An isoleucine on an exposed strand sits at the centre of this site, offering both backbone hydrogen bonds and a nonpolar side chain. It belongs to the target, a type II toxin-antitoxin system PemK/MazF family toxin from the DPANN group.

Target sequence: MMYSKGDIVIIEFPFSNLTNAKKRPMLVIAERGDDIIGCAITSNLDTDGFLIDDFEEGSLPLKSKVKYWQIHTFLKSLVLKKIARMSKKSYKELVSKIDELISK

Starting minibinder, 89 residues: MKDIKERIFEDFEEALKSYIEILEDLGINVKGKIPSDLSGSKKPRFKLSSKGIADLTFEAEEGLEITFRLVYNKKKRLVRKSITRKKIN

Folding the sequences together gives this model.
């Protein structure tokens, strides 16, 4: 199964070996071999994050933000499905936010 | 036979190299902002829990802290790697 940068997927997010994984949306930034890399998405708008408001495909049921200060790598087998795709413009803006965080 | 800490540190080294490659593929310049290997990290702090979580925290630059988190499942397979950047007041 193949995923592209800008895809939004549902993943079984493993918090620890003692906690059941929970389904969470994640923005994909890369797929490498058996790994998928990305940032978690939250509907908690009080937290800092990149607001997703422009989709090329699909949608999210609630207004949501990308938690771009954390980059995660998971086994690709933990991905359940693709549900949406961020617009190319919004994805480029997101990458710019990650760059700002690292450059400052 | 390697001990568990040695294996975990190998996983941290691989995670660091992977994150540098990912950032460079995004077009982000990491030179001078993220160390190229763990031996060059400042003020390293390591934490290992019985919950399958290993954290390595270090200072990337003045006022900025990086934490790598590795999560292993019950079969000891690495299932999540995370990097977090946090301002230190």
């Amino acid at each position: 199964m193949m995923y592209s940068k800008g895809d939004i997927v549902i993943i079984e997010f493993p918090f620890s070996n003692l906690t059941n994984a929970k389904k969470r949306p994640m923005l994909v930034i890369a797929e490498r071999g058996d790994d998928i890399i990305g940032c978690a998405i939250t509907s908690n708008l009080d937290t800092d994050g990149f607001l997703i408001d422009d989709f090329e495909e699909g949608s999210l049921p609630l207004k949501s933000k990308v938690k771009y200060w954390q980059i995660h790598t998971f086994l690709k087998s933990l991905v359940l499905k693709k549900i949406a795709r961020m617009s190319k413009k919004s994805y480029k803006e997101l990458v710019s936010k990650i760059d700002e965080l690292i450059s400052k | 036979m390697k001990d568990i800490k040695e294996r975990i540190f190998e996983d941290f080294e691989e995670a660091l190299k992977s994150y540098i490659e990912i950032l460079e593929d995004l077009g982000i310049n990491v030179k001078g902002k993220i160390p190229s290997d763990l031996s060059g990290s400042k003020k390293p702090r390591f934490k290992l829990s019985s919950k399958g979580i290993a954290d390595l925290t270090f200072e990337a630059e003045e006022g900025l802290e990086i934490t790598f988190r590795l999560v292993y499942n019950k079969k000891k397979r690495l299932v999540r790697k995370s990097i977090t950047r946090k301002k230190i007041n």

All structures and binding effects here are computed predictions, not experimental measurements.

The binder's fourth strand pairs with the target strand carrying that isoleucine, I71, while its first helix lies against target I37, V95 and I102. Mutations are always in the binder, and each mutant is made from, and compared with, the best design so far.

## Mutant 1

What follows from I22→E in the first helix and I83→L in the fourth strand?

Prediction: Computed affinity falls sharply. I22 packed against target I37, and I83 paired with target I71, but the mutant has no reliable pose. A charge beside nonpolar I37 may be costly, though neither mutation is tested alone.

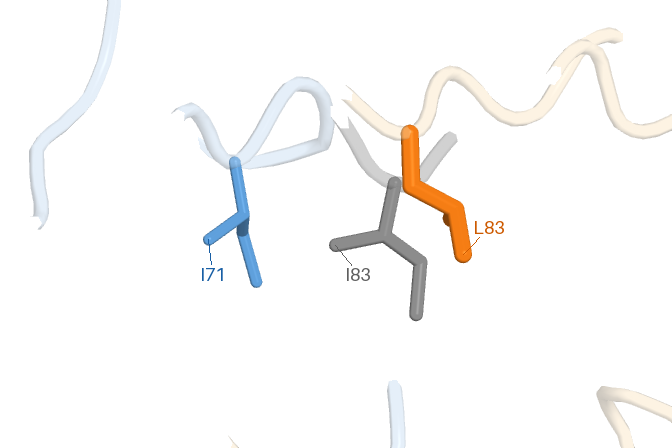
I83→L beside target I71, with the old side chain gray, the new one orange and the target blue. These views use one predicted model apiece and draw its polar contacts as dashes; some don't hold up in repeat predictions, and the text doesn't count them.

## Mutant 2

How do R77→K in a loop and R80→E in the fourth strand fare?

Prediction: The pair underperforms badly in silico. K77 only grazes target L75, where R77 packed. E80 still lies against target F13 and F74, trading a hydrogen bond to target P14's backbone for one to H72 and a salt bridge with R24. Contacts with target S16 and N17 disappear elsewhere, perhaps outweighing these gains.

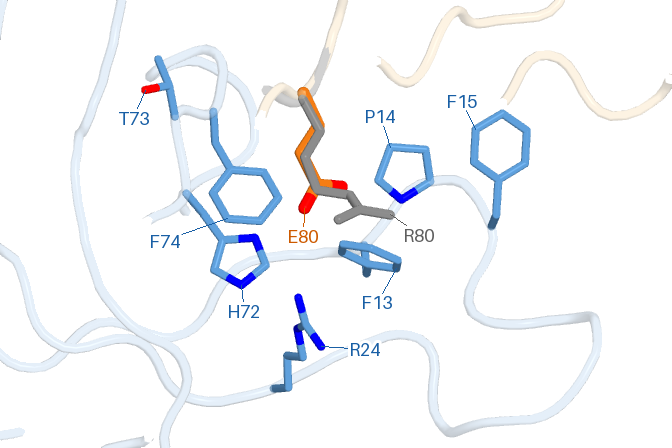
R80→E among target F13, P14, R24, H72 and F74.

## Mutant 3

What if two lysines turn nonpolar, through K33→I in a loop and K81→L in the fourth strand?

Prediction: The mutant is far less likely to bind, by the model. K33 touched target S103, while K81 packed and shared backbone hydrogen bonding with target T73. With no dependable pose, the cause stays open.

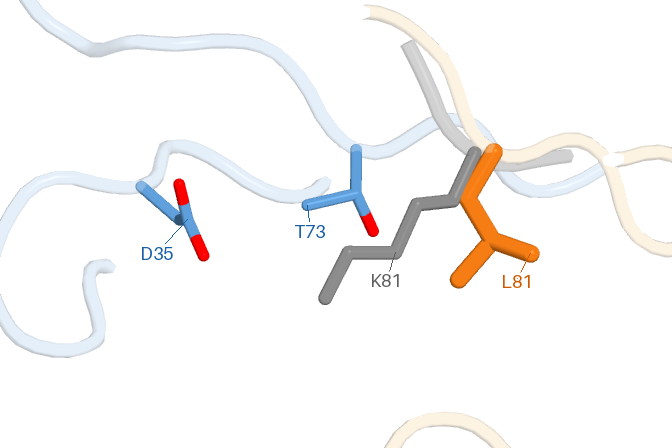
K81→L near target D35 and T73.

## Mutant 4

Where do I22→T, R77→K and R80→S leave the design?

Prediction: It comes out behind in the prediction. T22 hydrogen-bonds to target R32 instead of packing against I37, and K77 still meets target L75. The short S80 retains target F74 but loses F13 and P14. Reduced nonpolar contact plausibly contributes.

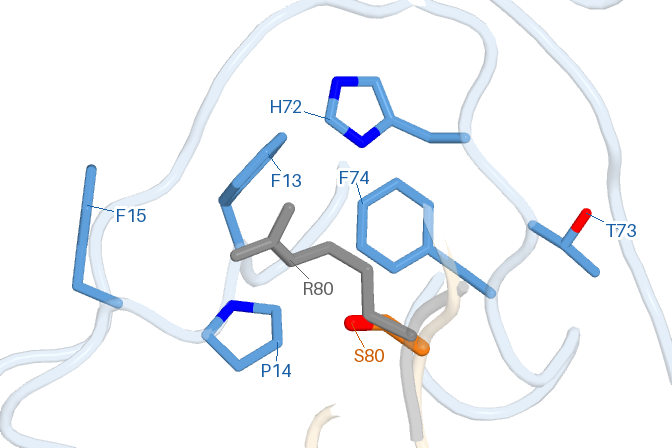
R80→S with target F13, P14 and F74.

## Mutant 5

What happens when K33→T and K81→L join Y72→F in the third strand?

Prediction: The combination is predicted to be very damaging. Y72 only brushed target N17, and the new complex cannot be placed reliably. K81→L recurs from mutant 3, casting suspicion on leucine beside target T73 without isolating it.

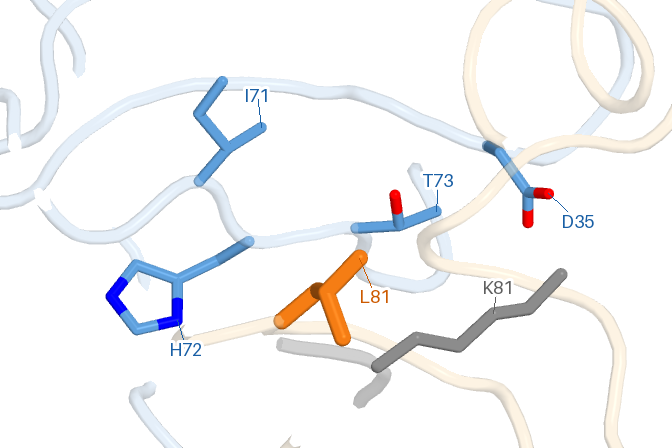
K81→L, overlaid on the earlier pose, near target D35 and T73.

## Mutant 6

How does the binder respond to L23→F in the first helix and N73→Q in a loop?

Prediction: Predicted affinity falls steeply. L23 rested on target I102, whereas binder N73 scarcely reached target N17. A rigid ring may crowd the target helix, but no trustworthy pose confirms this.

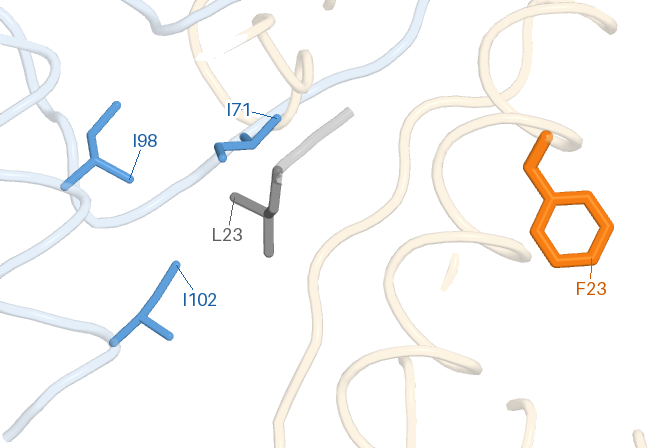
L23→F, overlaid on the earlier pose, with target I71, I98 and I102.

## Mutant 7

What comes of three conservative mutations, I22→V, I28→V and R80→K?

Prediction: Together they underperform severely in silico. Loop residue I28 lay against target I98, D99 and I102, while I22 met target I37 and R80 met target F13 and F74. All three side chains shrink, but the uncertain pose cannot show which matters.

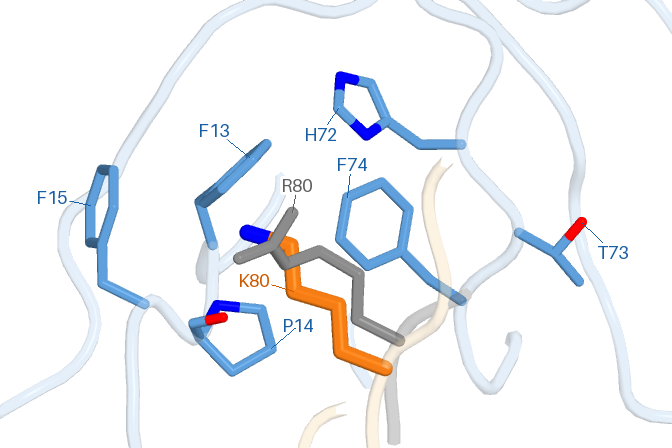
R80→K, overlaid on the earlier pose, beside target F13, P14 and F74.

## Mutant 8

What is the effect of K33→L and R80→Y with I53→S in the second strand?

Prediction: Binding becomes much less likely, by the model. I53 packed against target S16, and R80 hydrogen-bonded to target P14's backbone. Both mutations could loosen the hold on that stretch, although the new contacts are unresolved.

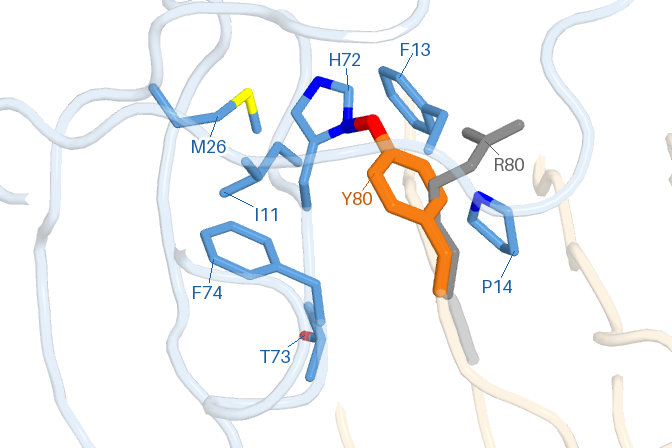
R80→Y among target F13, P14, H72 and F74.

## Mutant 9

How do Y19→L in the first helix and V79→Y in the fourth strand perform?

Prediction: They come out far behind in the prediction. Y19 packed against target I71 and hydrogen-bonded to its backbone, while V79 touched target P14. No clear pose emerges, but leucine lacks tyrosine's hydroxyl, which may be part of the cost.

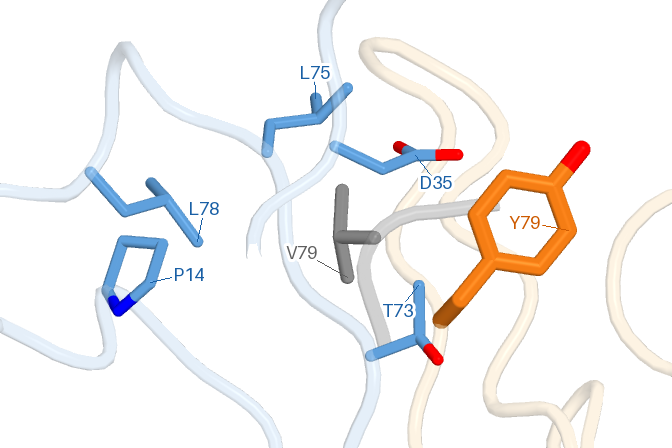
V79→Y near target P14, T73 and L75.

## Mutant 10

What about Y19→M together with K81→R?

Prediction: Modelled affinity falls a long way. The original residues met target I71 and T73, and their replacements cannot be positioned with confidence. Arginine preserves the positive charge, but methionine cannot reproduce tyrosine's hydrogen bond, a possible reason for the decline.

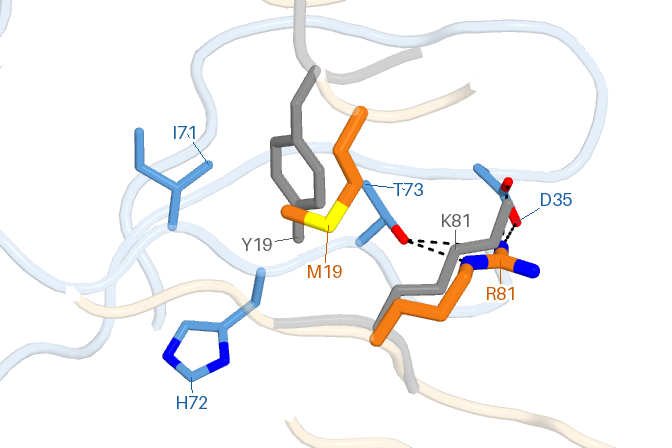
K81→R and Y19→M with target D35, I71 and T73.

## Mutant 11

What do K33→R, V79→L and K81→E do together?

Prediction: The trio is predicted to be highly damaging. The old side chains touched target S103, P14 and T73, respectively. Charge reversal on the pairing strand is the most drastic chemical change, yet without a settled pose its role is conjecture.

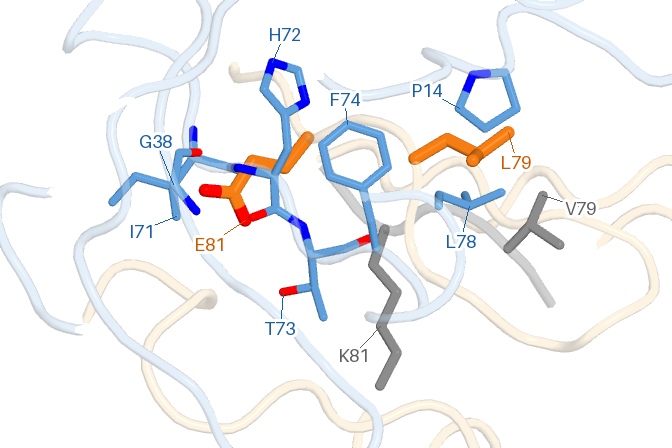
K81→E and V79→L, overlaid on the earlier pose, near target P14, T73 and F74.

## Mutant 12

Where does combining I22→V, K33→I and I83→M lead?

Prediction: This mutant outperforms the starting design in silico and becomes the best design so far, carrying all three mutations forward. V22 keeps target I37 and adds packing against R32, while I33 still touches target S103. M83 retains backbone pairing with target I71 but loses the packing there, and binder S82 loses its hydrogen bond to target H72.

These contacts do not readily explain the gain. I22→V and K33→I also appeared in losing mutants, so a group's result is no verdict on each member.

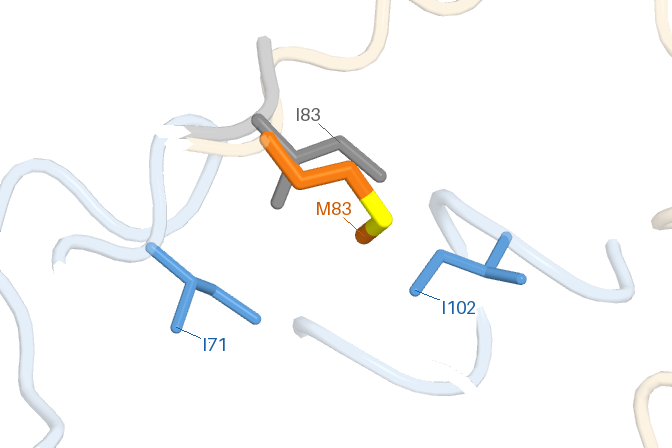
I83→M beside target I71 and I102.

## Mutant 13

What results from Y19→F, R80→S and M83→L?

Prediction: Expected affinity falls greatly. F19 still packs against target I71 but, lacking the hydroxyl, loses hydrogen bonds to target I71 and T73. S80 gives up packing against target F13, P14 and F74, along with bonds to the P14 and F15 backbone. L83 keeps the strand pairing, so the other two mutations look likelier causes.

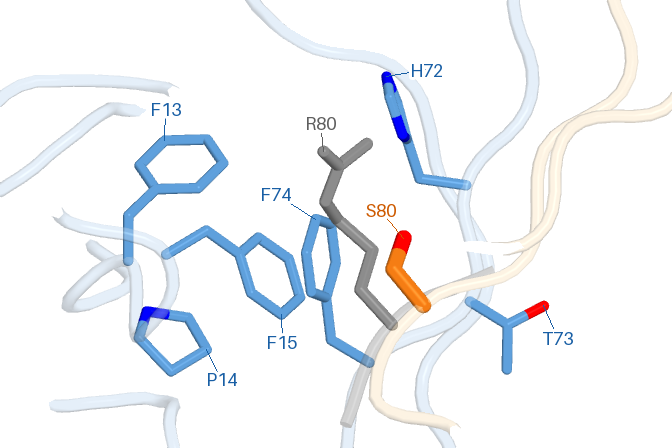
R80→S near target F13, P14, F15 and F74.

## Mutant 14

How do the neighbouring loop mutations S50→F and K51→M turn out?

Prediction: They leave the mutant far behind in the prediction. S50 hardly met target N17, whereas K51 bonded to it through the backbone and rested on target L18. Two nonpolar replacements might reshape this loop, but the pose is too uncertain to tell.

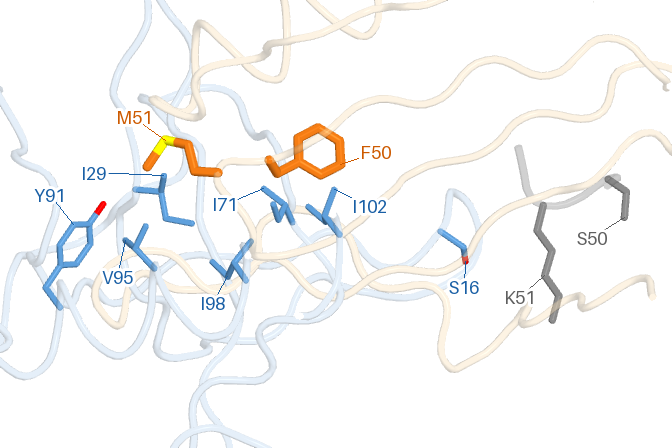
K51→M and S50→F, overlaid on the earlier pose, with target S16, I71 and I98.

## Mutant 15

What changes with V30→Y and K74→N, in separate loops?

Prediction: By the model, this mutant is much less likely to bind. V30 skimmed target I102, and K74 leaned on target N17. Tyrosine may be too bulky here, though no credible pose separates the two effects.

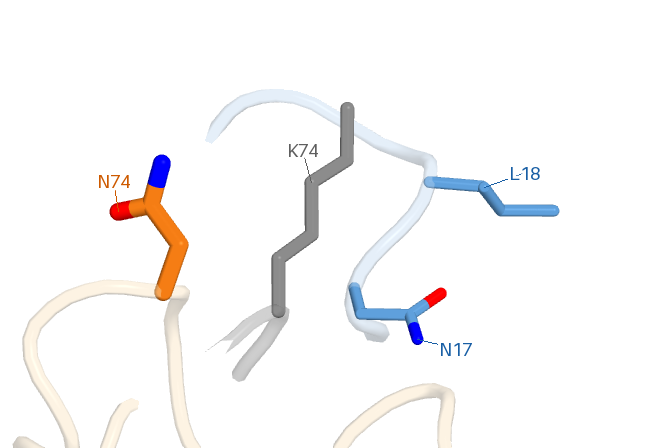
K74→N, overlaid on the earlier pose, beside target N17 and L18.

## Mutant 16

What do R85→L and K87→R do in the fourth strand?

Prediction: Predicted affinity rises, and both mutations are kept. L85 preserves backbone pairing with target W69 and packs against target L101 and I102, giving up R85's hydrogen bond to the L101 backbone. Where K87 had no steady contact, R87 hydrogen-bonds to the backbone of target L101 and I102 and packs against L101 and K104. Binder I33 also gains target I102, while binder K51 loses target N17 and L18.

The pair seems to divide the work, with leucine covering nonpolar surface and arginine bonding to the end of the target helix.

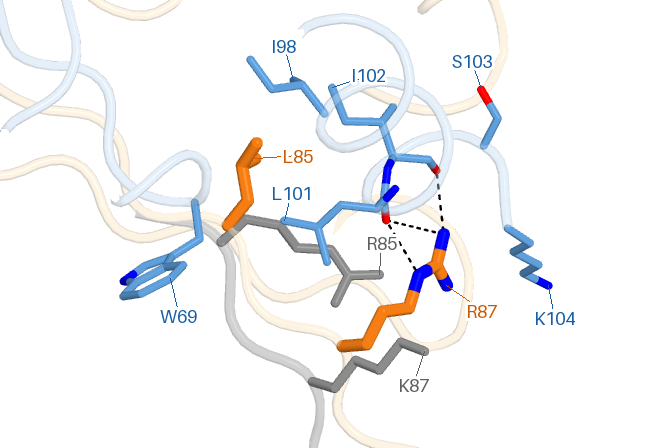
R85→L and K87→R with target W69, L101, I102 and K104.

## What the predictions favor

Mutant 16 is the best overall, far ahead of the start in the prediction, and carries I22→V, K33→I, I83→M, R85→L and K87→R.

Final sequence: MKDIKERIFEDFEEALKSYIEVLEDLGINVKGIIPSDLSGSKKPRFKLSSKGIADLTFEAEEGLEITFRLVYNKKKRLVRKSMTLKRIN

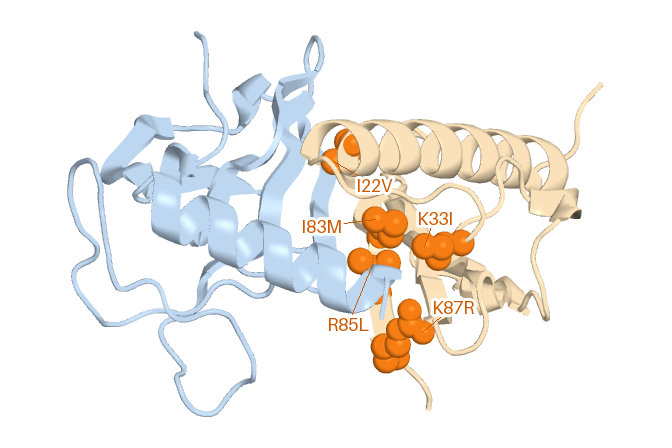
The final complex, with the target pale blue, the binder pale orange and side chains that differ from the start as orange spheres.

The predictions favor a binder strand whose positions 81, 83 and 85 pair with the backbone of target T73, I71 and W69. Lysine, methionine and leucine fill those positions in the best design, with arginine at 87 reaching the end of the target helix.

They also favor tyrosine at binder position 19, supplying both a ring and a hydroxyl for the target strand. Aliphatic side chains at binder positions 22, 23, 26, 28 and 33 cover target I29, I37, V95, I98 and I102, and binder D25 forms a salt bridge with target R32.

The predictions disfavor polar residues at binder position 22, aromatic bulk at 23 or 30, and replacement of binder Y19 or K81. Every mutant replacing binder R80 also falls behind, although it is not among the final design's contacts. Because mutations always come in groups, each single-position preference remains an inference.